Researcher: An isoleucine sits amid the site, on one of the target strands that the starting minibinder pairs with. The target is a FecR protein domain-containing protein from Xylophilus.

Target: MTDFAMPPFHKRALKRPAAFAALLALGLALHAGGSQAAEETLRAGTAKLVKGQVQVANDAGERALQPGDGVSAADRVLTGPDGSASLVLRDGTMIVVGPNSRMDLREFTFDSTTYKGNLVVRVVRGTMRMVSGLIRKTRPEAVSIETPTALIGIRGTDFIVEVEPTEEAAK

Starting binder: MSNLELLKERRFIIKTDYGDIEIIIDEYKEGDEILYKITMKNPKGRTTIYLPEDDIDSSFSFPGSDKTLSLKDLLKQ

Modelled complex:
């Protein structure tokens, strides 16, 4: 049985990693960031796996997302019907954006020495899984999820959010 | 395929300046673990959150309301 992309339910020890719509496997993070060292303070994270149609939009325009691409605060990730993406943020937070989704990285700050930071993610529609990193571990209240219905202060380490805006709100 | 057994369902209405929000909290058993599905509905849409039992300190606040609700407190009702 395939494609139950939905197992937030086994967060303890992650003993049974469940299959998502494409994405549970974290690829090994590359340590070879020398070509991007000067820009890492501006980037929030890196795309690790990308499937199907995935775009990133910001004030400068829109681009197709590819594995290895950086993502920054204020970027909006958009996935098509066959699209999905996994992102790893500089604090170790992992985000999986499912099909037919829009997720806005509203705020990301992270000091790699003190682990202080803030993470605000907005899910406008579709599906997102988050596995929290050092920002939550250090200060759980610094992580929040915005949706059309609510602002959610998540204290957990592995969860799924699904958003279905009304037809009127989606116009 | 694991089976989710629904143990309890709770429903709440939260009034806000922008309309009412219905909150549905479904408590499931899967094997030895407890899982929560929280559905929040208002005129702008529906948000569903899946949380394990360990995360019941999570909180919600709503546009048009000054109140912050914890999942832990909602489960006591």
């Amino acid at each position: 049985m395939t494609d139950f992309a939905m197992p937030p339910f086994h967060k303890r020890a992650l003993k049974r990693p469940a299959a998502f719509a494409a994405l549970l496997a974290l690829g090994l993070a590359l340590h070879a960031g020398g070509s991007q060292a000067a820009e890492e303070t501006l980037r929030a994270g890196t795309a690790k796996l990308v499937k199907g149609q995935v775009q990133v939009a910001n004030d400068a325009g829109e681009r197709a997302l590819q594995p290895g691409d950086g993502v920054s605060a204020a970027d909006r990730v958009l996935t098509g019907p066959d699209g999905s993406a996994s992102l790893v943020l500089r604090d170790g937070t992992m985000i999986v954006v499912g099909p037919n989704s829009r997720m806005d990285l509203r705020e990301f700050t992270f000091d790699s020495t003190t682990y202080k930071g803030n993470l605000v993610v907005r899910v406008v529609r579709g599906t997102m899984r988050m596995v929290s990193g050092l920002i939550r571990k250090t200060r759980p209240e610094a992580v929040s999820i915005e949706t059309p219905t609510a602002l959610i202060g998540i204290r957990g380490t592995d969860f799924i959010v699904e958003v279905e805006p009304t037809e009127e709100a989606a116009k | 395929m694991s089976n989710l057994e629904l143990l309890k369902e709770r429903r709440f209405i939260i009034k806000t300046d922008y309309g009412d929000i219905e909150i549905i909290i479904d408590e499931y058993k899967e094997g030895d673990e407890i899982l929560y599905k929280i559905t929040m509905k208002n005129p702008k849409g529906r948000t569903t959150i899946y949380l394990p039992e360990d995360d019941i300190d999570s909180s919600f606040s709503f546009p048009g309301s000054d109140k912050t609700l914890s999942l832990k407190d909602l489960l006591k009702q």

How do they meet?

Modeller: All structures and outcomes here are predicted by a model, not measured in an experiment. That isoleucine, target Ile152, lies against binder Met40, Ile49 and Phe60. Binder strand 4 pairs with the backbone of target Ile160, Glu162 and Glu164, and strand 5 with target Leu151 and Gly153. Residues numbered above 100 are the target's; the rest are the binder's unless stated. Each mutant is built on and compared with the template, the best design so far.

Researcher: Take p.Ile21Ala, p.Met40Asn, p.Asn42Tyr and p.Leu51Tyr. Ile21 grazes Thr149, Met40 covers Ala150 and Ile152, Asn42 meets Thr149, and Leu51 rests on Phe159.

Modeller: Together they are expected to hurt badly. Tyr51 adds a hydrogen bond to the Gly156 backbone, but Asn40 leaves Ile152 and the binder shifts. Losing nonpolar bulk may be the cost.

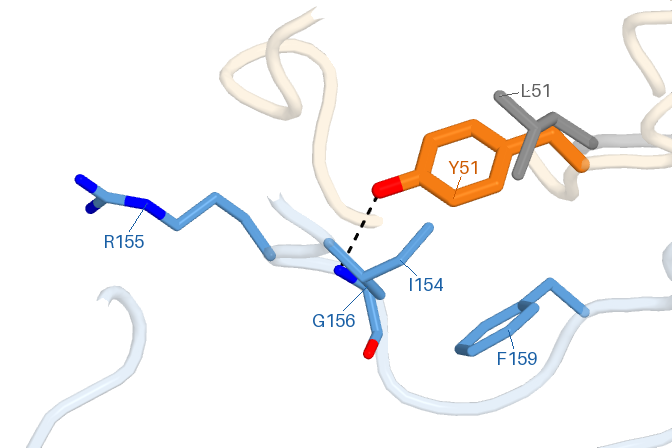
Binder p.Leu51Tyr near Gly156 and Phe159, with the old side chain gray, the new one orange and target residues blue. Here and below, any dashes link polar atoms that lie close in one sampled model; the discussion ignores those that don't recur across predictions.

Researcher: What about p.Thr47Phe with p.Asp57Trp? Thr47 hydrogen-bonds to Thr147 and Thr149; Asp57 lies against Arg155.

Modeller: Expect them to hurt greatly. Trp57 stays on Arg155. Phe47 reaches Ile152, Val161 and Val163, but the threonine's hydrogen bonds and Met40's packing disappear. The ring probably crowds a spot suited to a small hydroxyl-bearing residue.

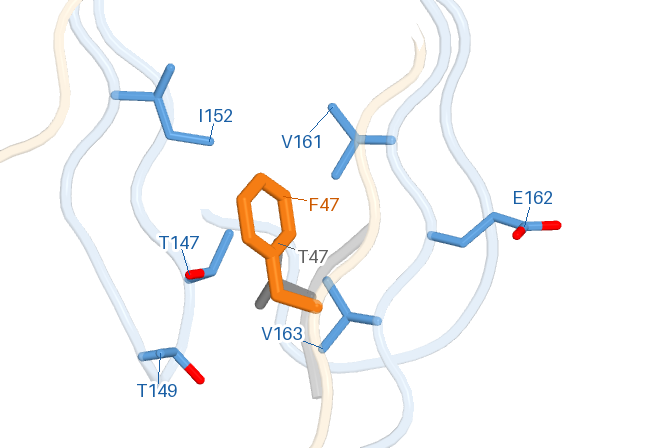
Binder p.Thr47Phe among Thr147, Thr149, Ile152 and Val163.

Researcher: And p.Lys44Leu with p.Tyr50Trp? Lys44 touches Pro148 and pairs with the Thr166 backbone. Tyr50 contacts target Pro8, Ile160 and Glu162.

Modeller: Little difference is expected. Leu44 adds Ala169, while Trp50 gives up Glu162 and finds target Phe9. Both retain their backbone pairing, which may explain the tolerance.

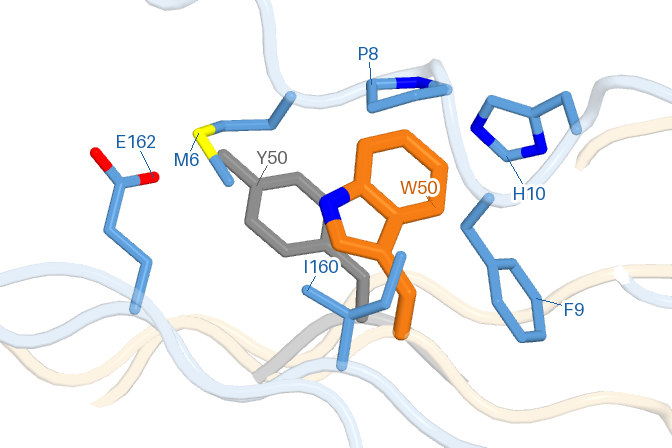
Binder p.Tyr50Trp beside target Pro8, Phe9, Ile160 and Glu162.

Researcher: Consider p.Pro43Asn and p.Asp54Glu, both in loops. Pro43's backbone bonds to Thr166; Asp54 has no lasting target contact.

Modeller: This pair is expected to help, and the mutant becomes the template. Asn43 only brushes Thr166 and Glu54 finds no steady partner, so the contacts don't explain the gain.

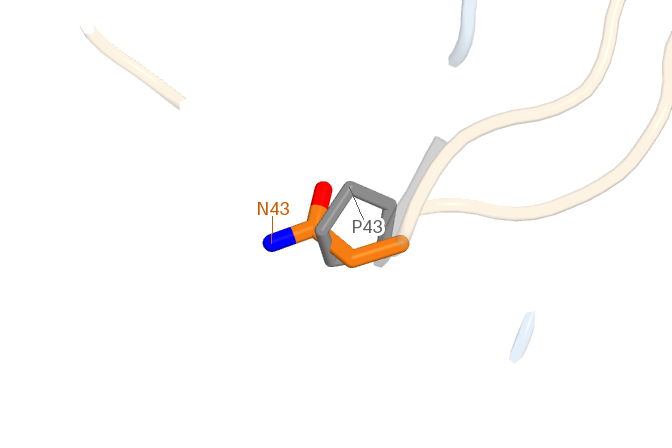
Binder p.Pro43Asn, with no target residue near enough to draw.

Researcher: How about p.Asn42Leu, p.Asp57Tyr, p.Ser59Asn and p.Pro63Thr? Asn42 meets Thr149, Asp57 now grazes Arg155, Ser59 pairs with Gly153, and Pro63 skims Thr149 and Ala150.

Modeller: They are expected to hurt. Tyr57's backbone bonds to Arg155, but Leu42 loosens from Thr149, and Lys44 loses Pro148 and its Thr166 pairing. Disturbing that turn may outweigh the gain.

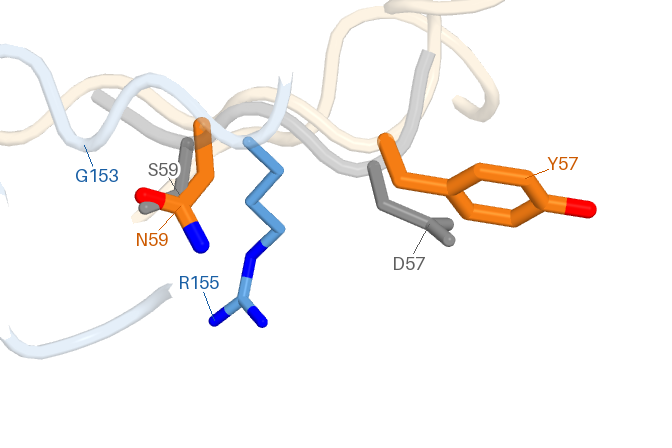
Binder p.Ser59Asn and p.Asp57Tyr near Gly153 and Arg155.

Researcher: What of p.Lys44Phe and p.Pro52Ser? Lys44 now lies against Pro148 and Ala169; Pro52 brushes Asp158.

Modeller: They should neither help nor hurt. Phe44 drops Ala169 but keeps Pro148 and the Thr166 pairing, again suggesting that backbone matters more than side chain here.

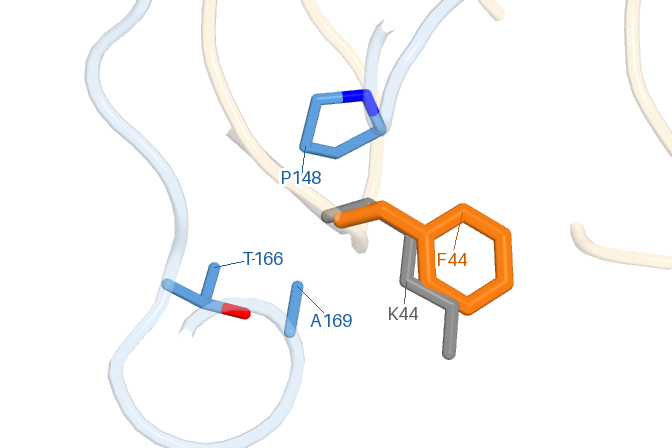
Binder p.Lys44Phe beside Pro148, Thr166 and Ala169.

Researcher: Now p.Glu30Trp, p.Gly45Trp, p.Pro52Asp and p.Asp55Tyr. Glu30 skims the target around its Phe9, Gly45 around Glu164, and Pro52 at Asp158. Asp55 touches Gly156 and bonds to Thr157's backbone.

Modeller: The expected effect is neutral. Trp45 spreads over Pro148, Val163 and their neighbours, and Tyr55 reaches Ile154 and Phe159. Met40 and Asn42 lose packing, however, perhaps cancelling the benefit.

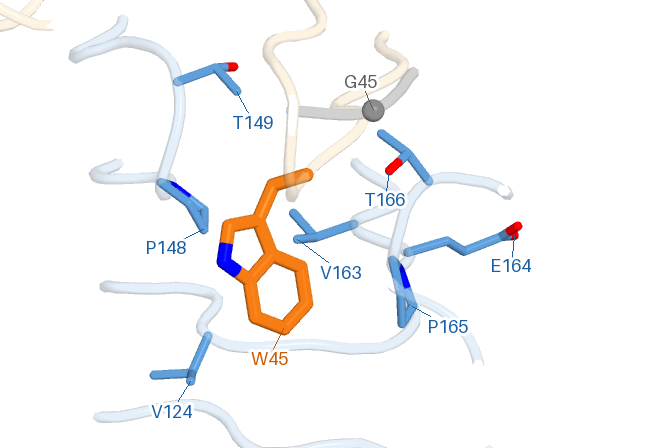
Binder p.Gly45Trp near Pro148, Val163, Glu164 and Pro165.

Researcher: And p.Thr47His with p.Ser61Phe? Thr47 bonds to Thr147 and Thr149; Ser61 pairs with Leu151.

Modeller: That is expected to hurt severely. His47 still bonds to both threonines and Phe61 leans on Leu151, but Met40 loses Ala150 and Ile152. Hydrogen bonding alone seems insufficient at 47; size probably matters too.

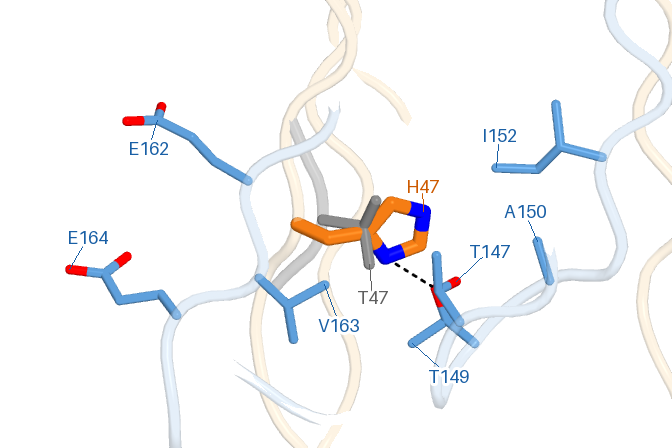
Binder p.Thr47His near Thr147, Thr149 and Val163, with the old binder overlaid on the new pose.

Researcher: What do p.Arg46Tyr and p.Ser59Asn do? Arg46 forms a salt bridge with Glu164, and Ser59 pairs with Gly153.

Modeller: The prediction is that they hurt. Tyr46 hydrogen-bonds to Glu164 and Asn59 adds a bond to Gly153's backbone, but these may not make up for the lost charge pairing.

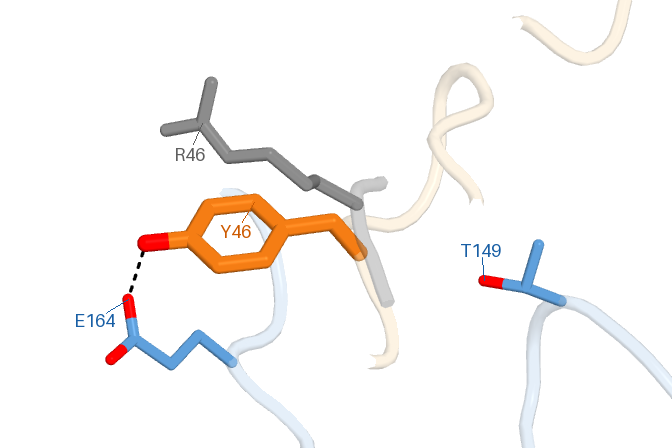
Binder p.Arg46Tyr beside Thr149 and Glu164.

Researcher: Take p.Thr48Ile, p.Asp55His, p.Ser58Thr and p.Ser59Thr. Thr48 pairs with Glu162 and Ser59 with Gly153. Asp55 and Ser58 bond to the backbones of Thr157 and Arg155, respectively.

Modeller: These are expected to help, and all enter the template. The bonds from 55 and 58 go, but Thr59's side chain bonds to Gly153's backbone, and Thr47 settles against Thr149 and Val163. Beta-branched residues favor strands, so Ile48 and Thr59 may steady the pairing, though no single mutation can be credited.

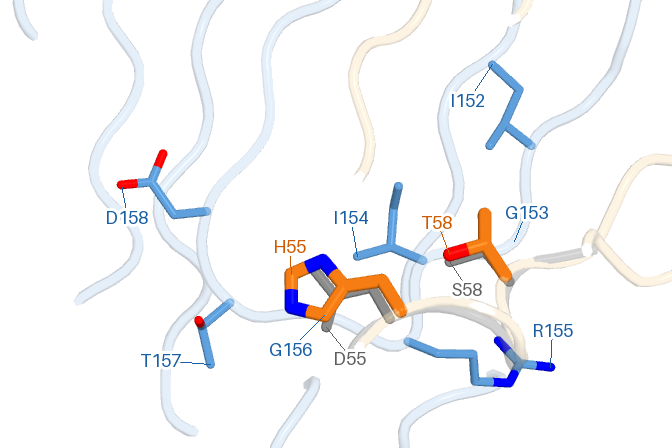
Binder p.Asp55His and p.Ser58Thr near Gly153, Arg155, Gly156 and Thr157.

Researcher: Next, p.Ile21Tyr, p.Lys41Tyr, p.Thr47Trp and p.Ile49Met. Ile21 and Lys41 graze Thr149, Thr47 sits among Thr147, Thr149 and Val163, and Ile49 covers Ile152 and Val161.

Modeller: This set is expected to hurt a great deal. Trp47 loses the threonine's hydrogen bonds, Met49 moves to Ile154 and Phe159, and the binder is displaced. Bulk at 47 is again a plausible cause.

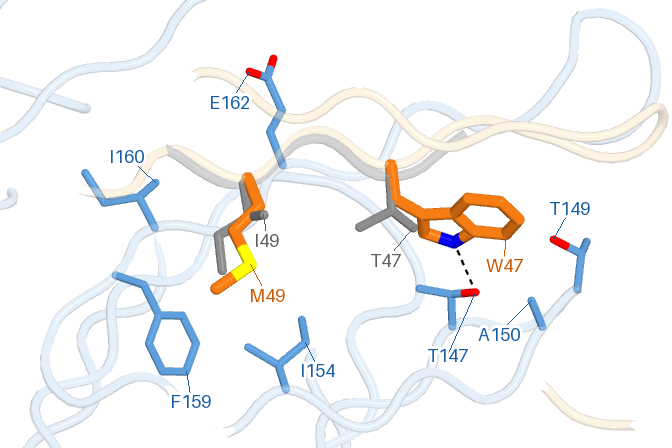
Binder p.Thr47Trp and p.Ile49Met near Thr149, Ile154 and Phe159, with the old binder superposed on the new pose.

Researcher: How about p.Ile48Asn, p.Thr58Gln, p.Ser61Arg and p.Phe62Glu? Ile48 and Ser61 pair with Glu162 and Leu151, Thr58 skims Ile152, Gly153 and Arg155, and Phe62 covers Ala150.

Modeller: Expect them to hurt substantially. Asn48 and Gln58 gain hydrogen bonds to Glu162 and Gly153, but Glu62 leaves Ala150 and Thr47 loses packing. A charge likely substitutes poorly for a ring against alanine's methyl group.

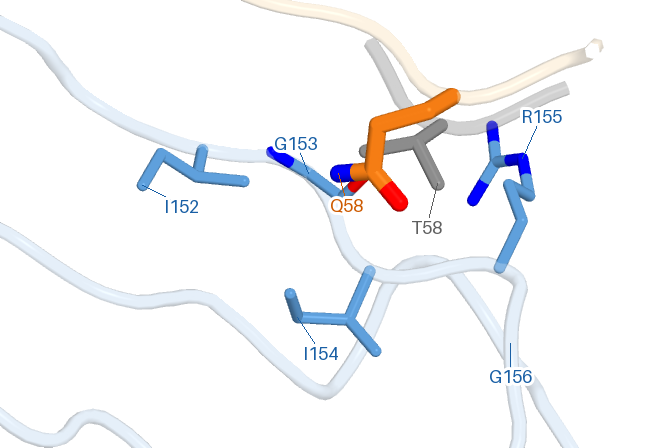
Binder p.Thr58Gln near Ile152, Gly153 and Arg155, with the old binder laid over the new pose.

Researcher: And p.Asn42Asp with p.Thr59Ser? Asn42 touches Thr149 and bonds to Pro148's backbone; Thr59 bonds to Gly153 through both backbone and side chain.

Modeller: The pair is expected to hurt. Ser59 keeps only the backbone pairing. Asp42 bonds to Thr149 while Thr47 stops doing so, suggesting competition for that hydroxyl.

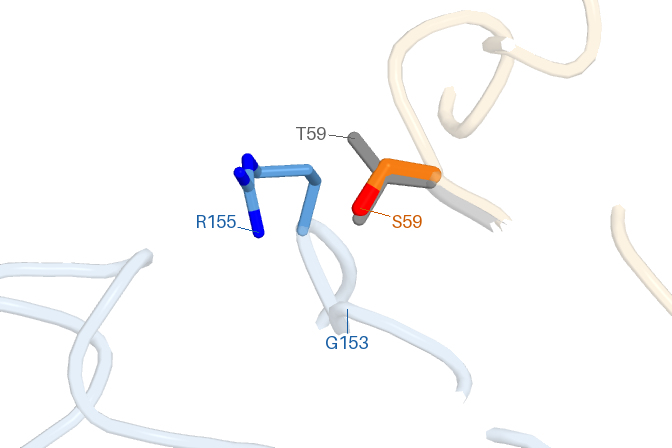
Binder p.Thr59Ser near Gly153 and Arg155, with the old binder fitted onto the new pose.

Researcher: What about p.Asn43Glu and p.His55Asn? Asn43 brushes Thr166, and His55 rests on Gly156.

Modeller: No real change is expected, so the template stays. Glu43's backbone bonds to Thr166 and Asn55 keeps Gly156. These loop positions appear permissive.

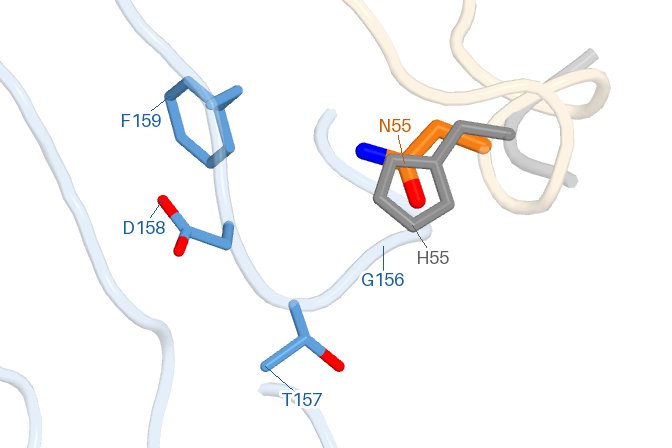
Binder p.His55Asn beside Gly156, Thr157, Asp158 and Phe159.

Researcher: Consider p.Thr58Asn and p.Thr59Glu. Thr58 lightly contacts Ile152, Gly153 and Arg155, while Thr59 bonds to Gly153.

Modeller: They are expected to hurt sharply. Asn58 bonds to Arg155's backbone and Glu59 forms a salt bridge with its side chain, yet the hydroxyl bond to Gly153 goes and Ile49 leaves Val161. The new charge pair may come at the expense of strand fit.

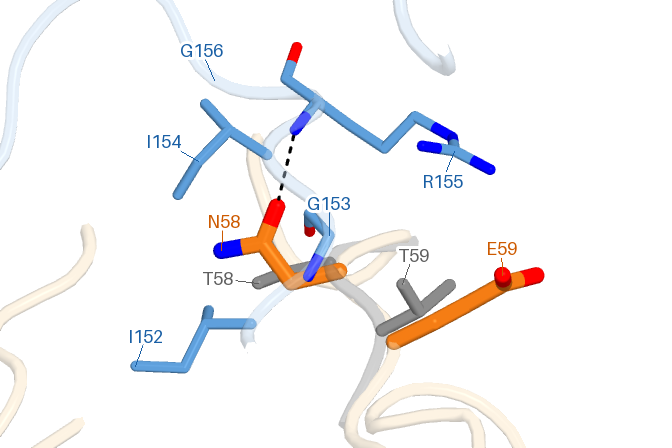
Binder p.Thr59Glu and p.Thr58Asn near Ile152, Gly153 and Arg155.

Researcher: Now p.Lys41Gly and p.Arg46Gly. Lys41 grazes Thr149, and Arg46 has its salt bridge with Glu164.

Modeller: Together, the glycines are expected to hurt heavily. The bridge vanishes, Asn42 comes off Thr149, and Lys44 loses Pro148 and its Thr166 pairing. Glycine's flexibility probably also loosens both strands.

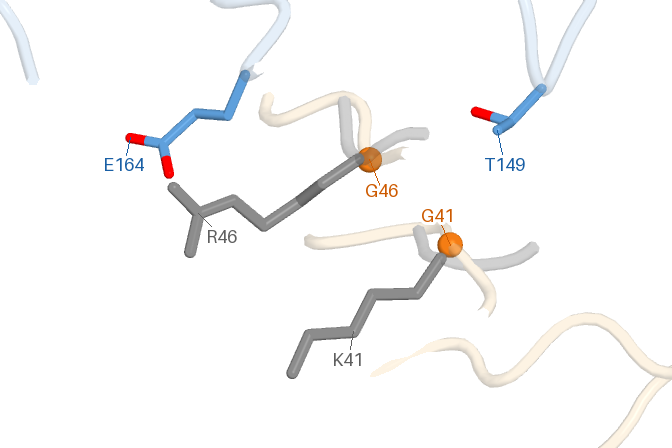
Binder p.Arg46Gly and p.Lys41Gly near Thr149 and Glu164, with the old binder overlaid on the new pose.

Researcher: And p.Arg46Lys with p.Phe60Lys? Arg46 bridges to Glu164; Phe60 lies on Ile152.

Modeller: This is expected to hurt greatly. Lys46 preserves the salt bridge, but Lys60 leaves Ile152 and the binder shifts. Replacing nonpolar cover with a charge is the likelier cause, though neither mutation appears alone.

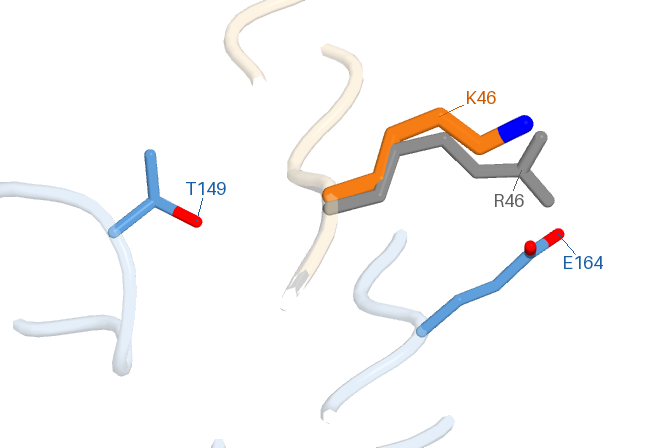
Binder p.Arg46Lys beside Thr149 and Glu164.

Researcher: Which design comes out best overall?

Modeller: The template carrying p.Pro43Asn, p.Thr48Ile, p.Asp54Glu, p.Asp55His, p.Ser58Thr and p.Ser59Thr. It is predicted to improve on the start, with a confidently modelled interface.

Its sequence: MSNLELLKERRFIIKTDYGDIEIIIDEYKEGDEILYKITMKNNKGRTIIYLPEEHIDTTFSFPGSDKTLSLKDLLKQ

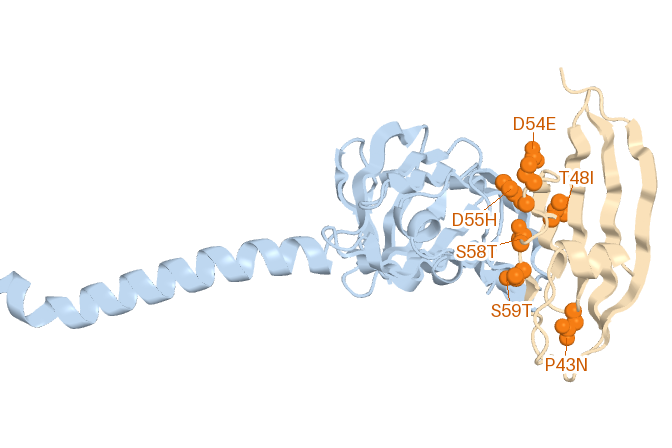
The whole final complex, with the target pale blue, the binder pale orange and side chains that differ from the start as orange spheres.

Researcher: What does this target want from a binder?

Modeller: The predictions favor backbone pairing from binder positions 46, 48 and 50 to Glu164, Glu162 and Ile160, from 59 and 61 to Gly153 and Leu151, and from 44 to Thr166.

Side-chain preferences are inferences, because the mutations come in groups. The favored pattern has a small threonine at 47 for Thr147 and Thr149, threonine at 59 for Gly153, arginine at 46 for Glu164, and asparagine at 42 beside Pro148. Nonpolar Met40, Ile49, Phe60 and Phe62 cover the patch formed by Ala150, Ile152 and Val161. Positions 44 and 55 tolerate variety.

The predictions disfavor rings at 47, charges at 60 or 62, and glycines at 41 and 46. Added contacts tend not to pay when they disturb the existing pairing or nonpolar cover.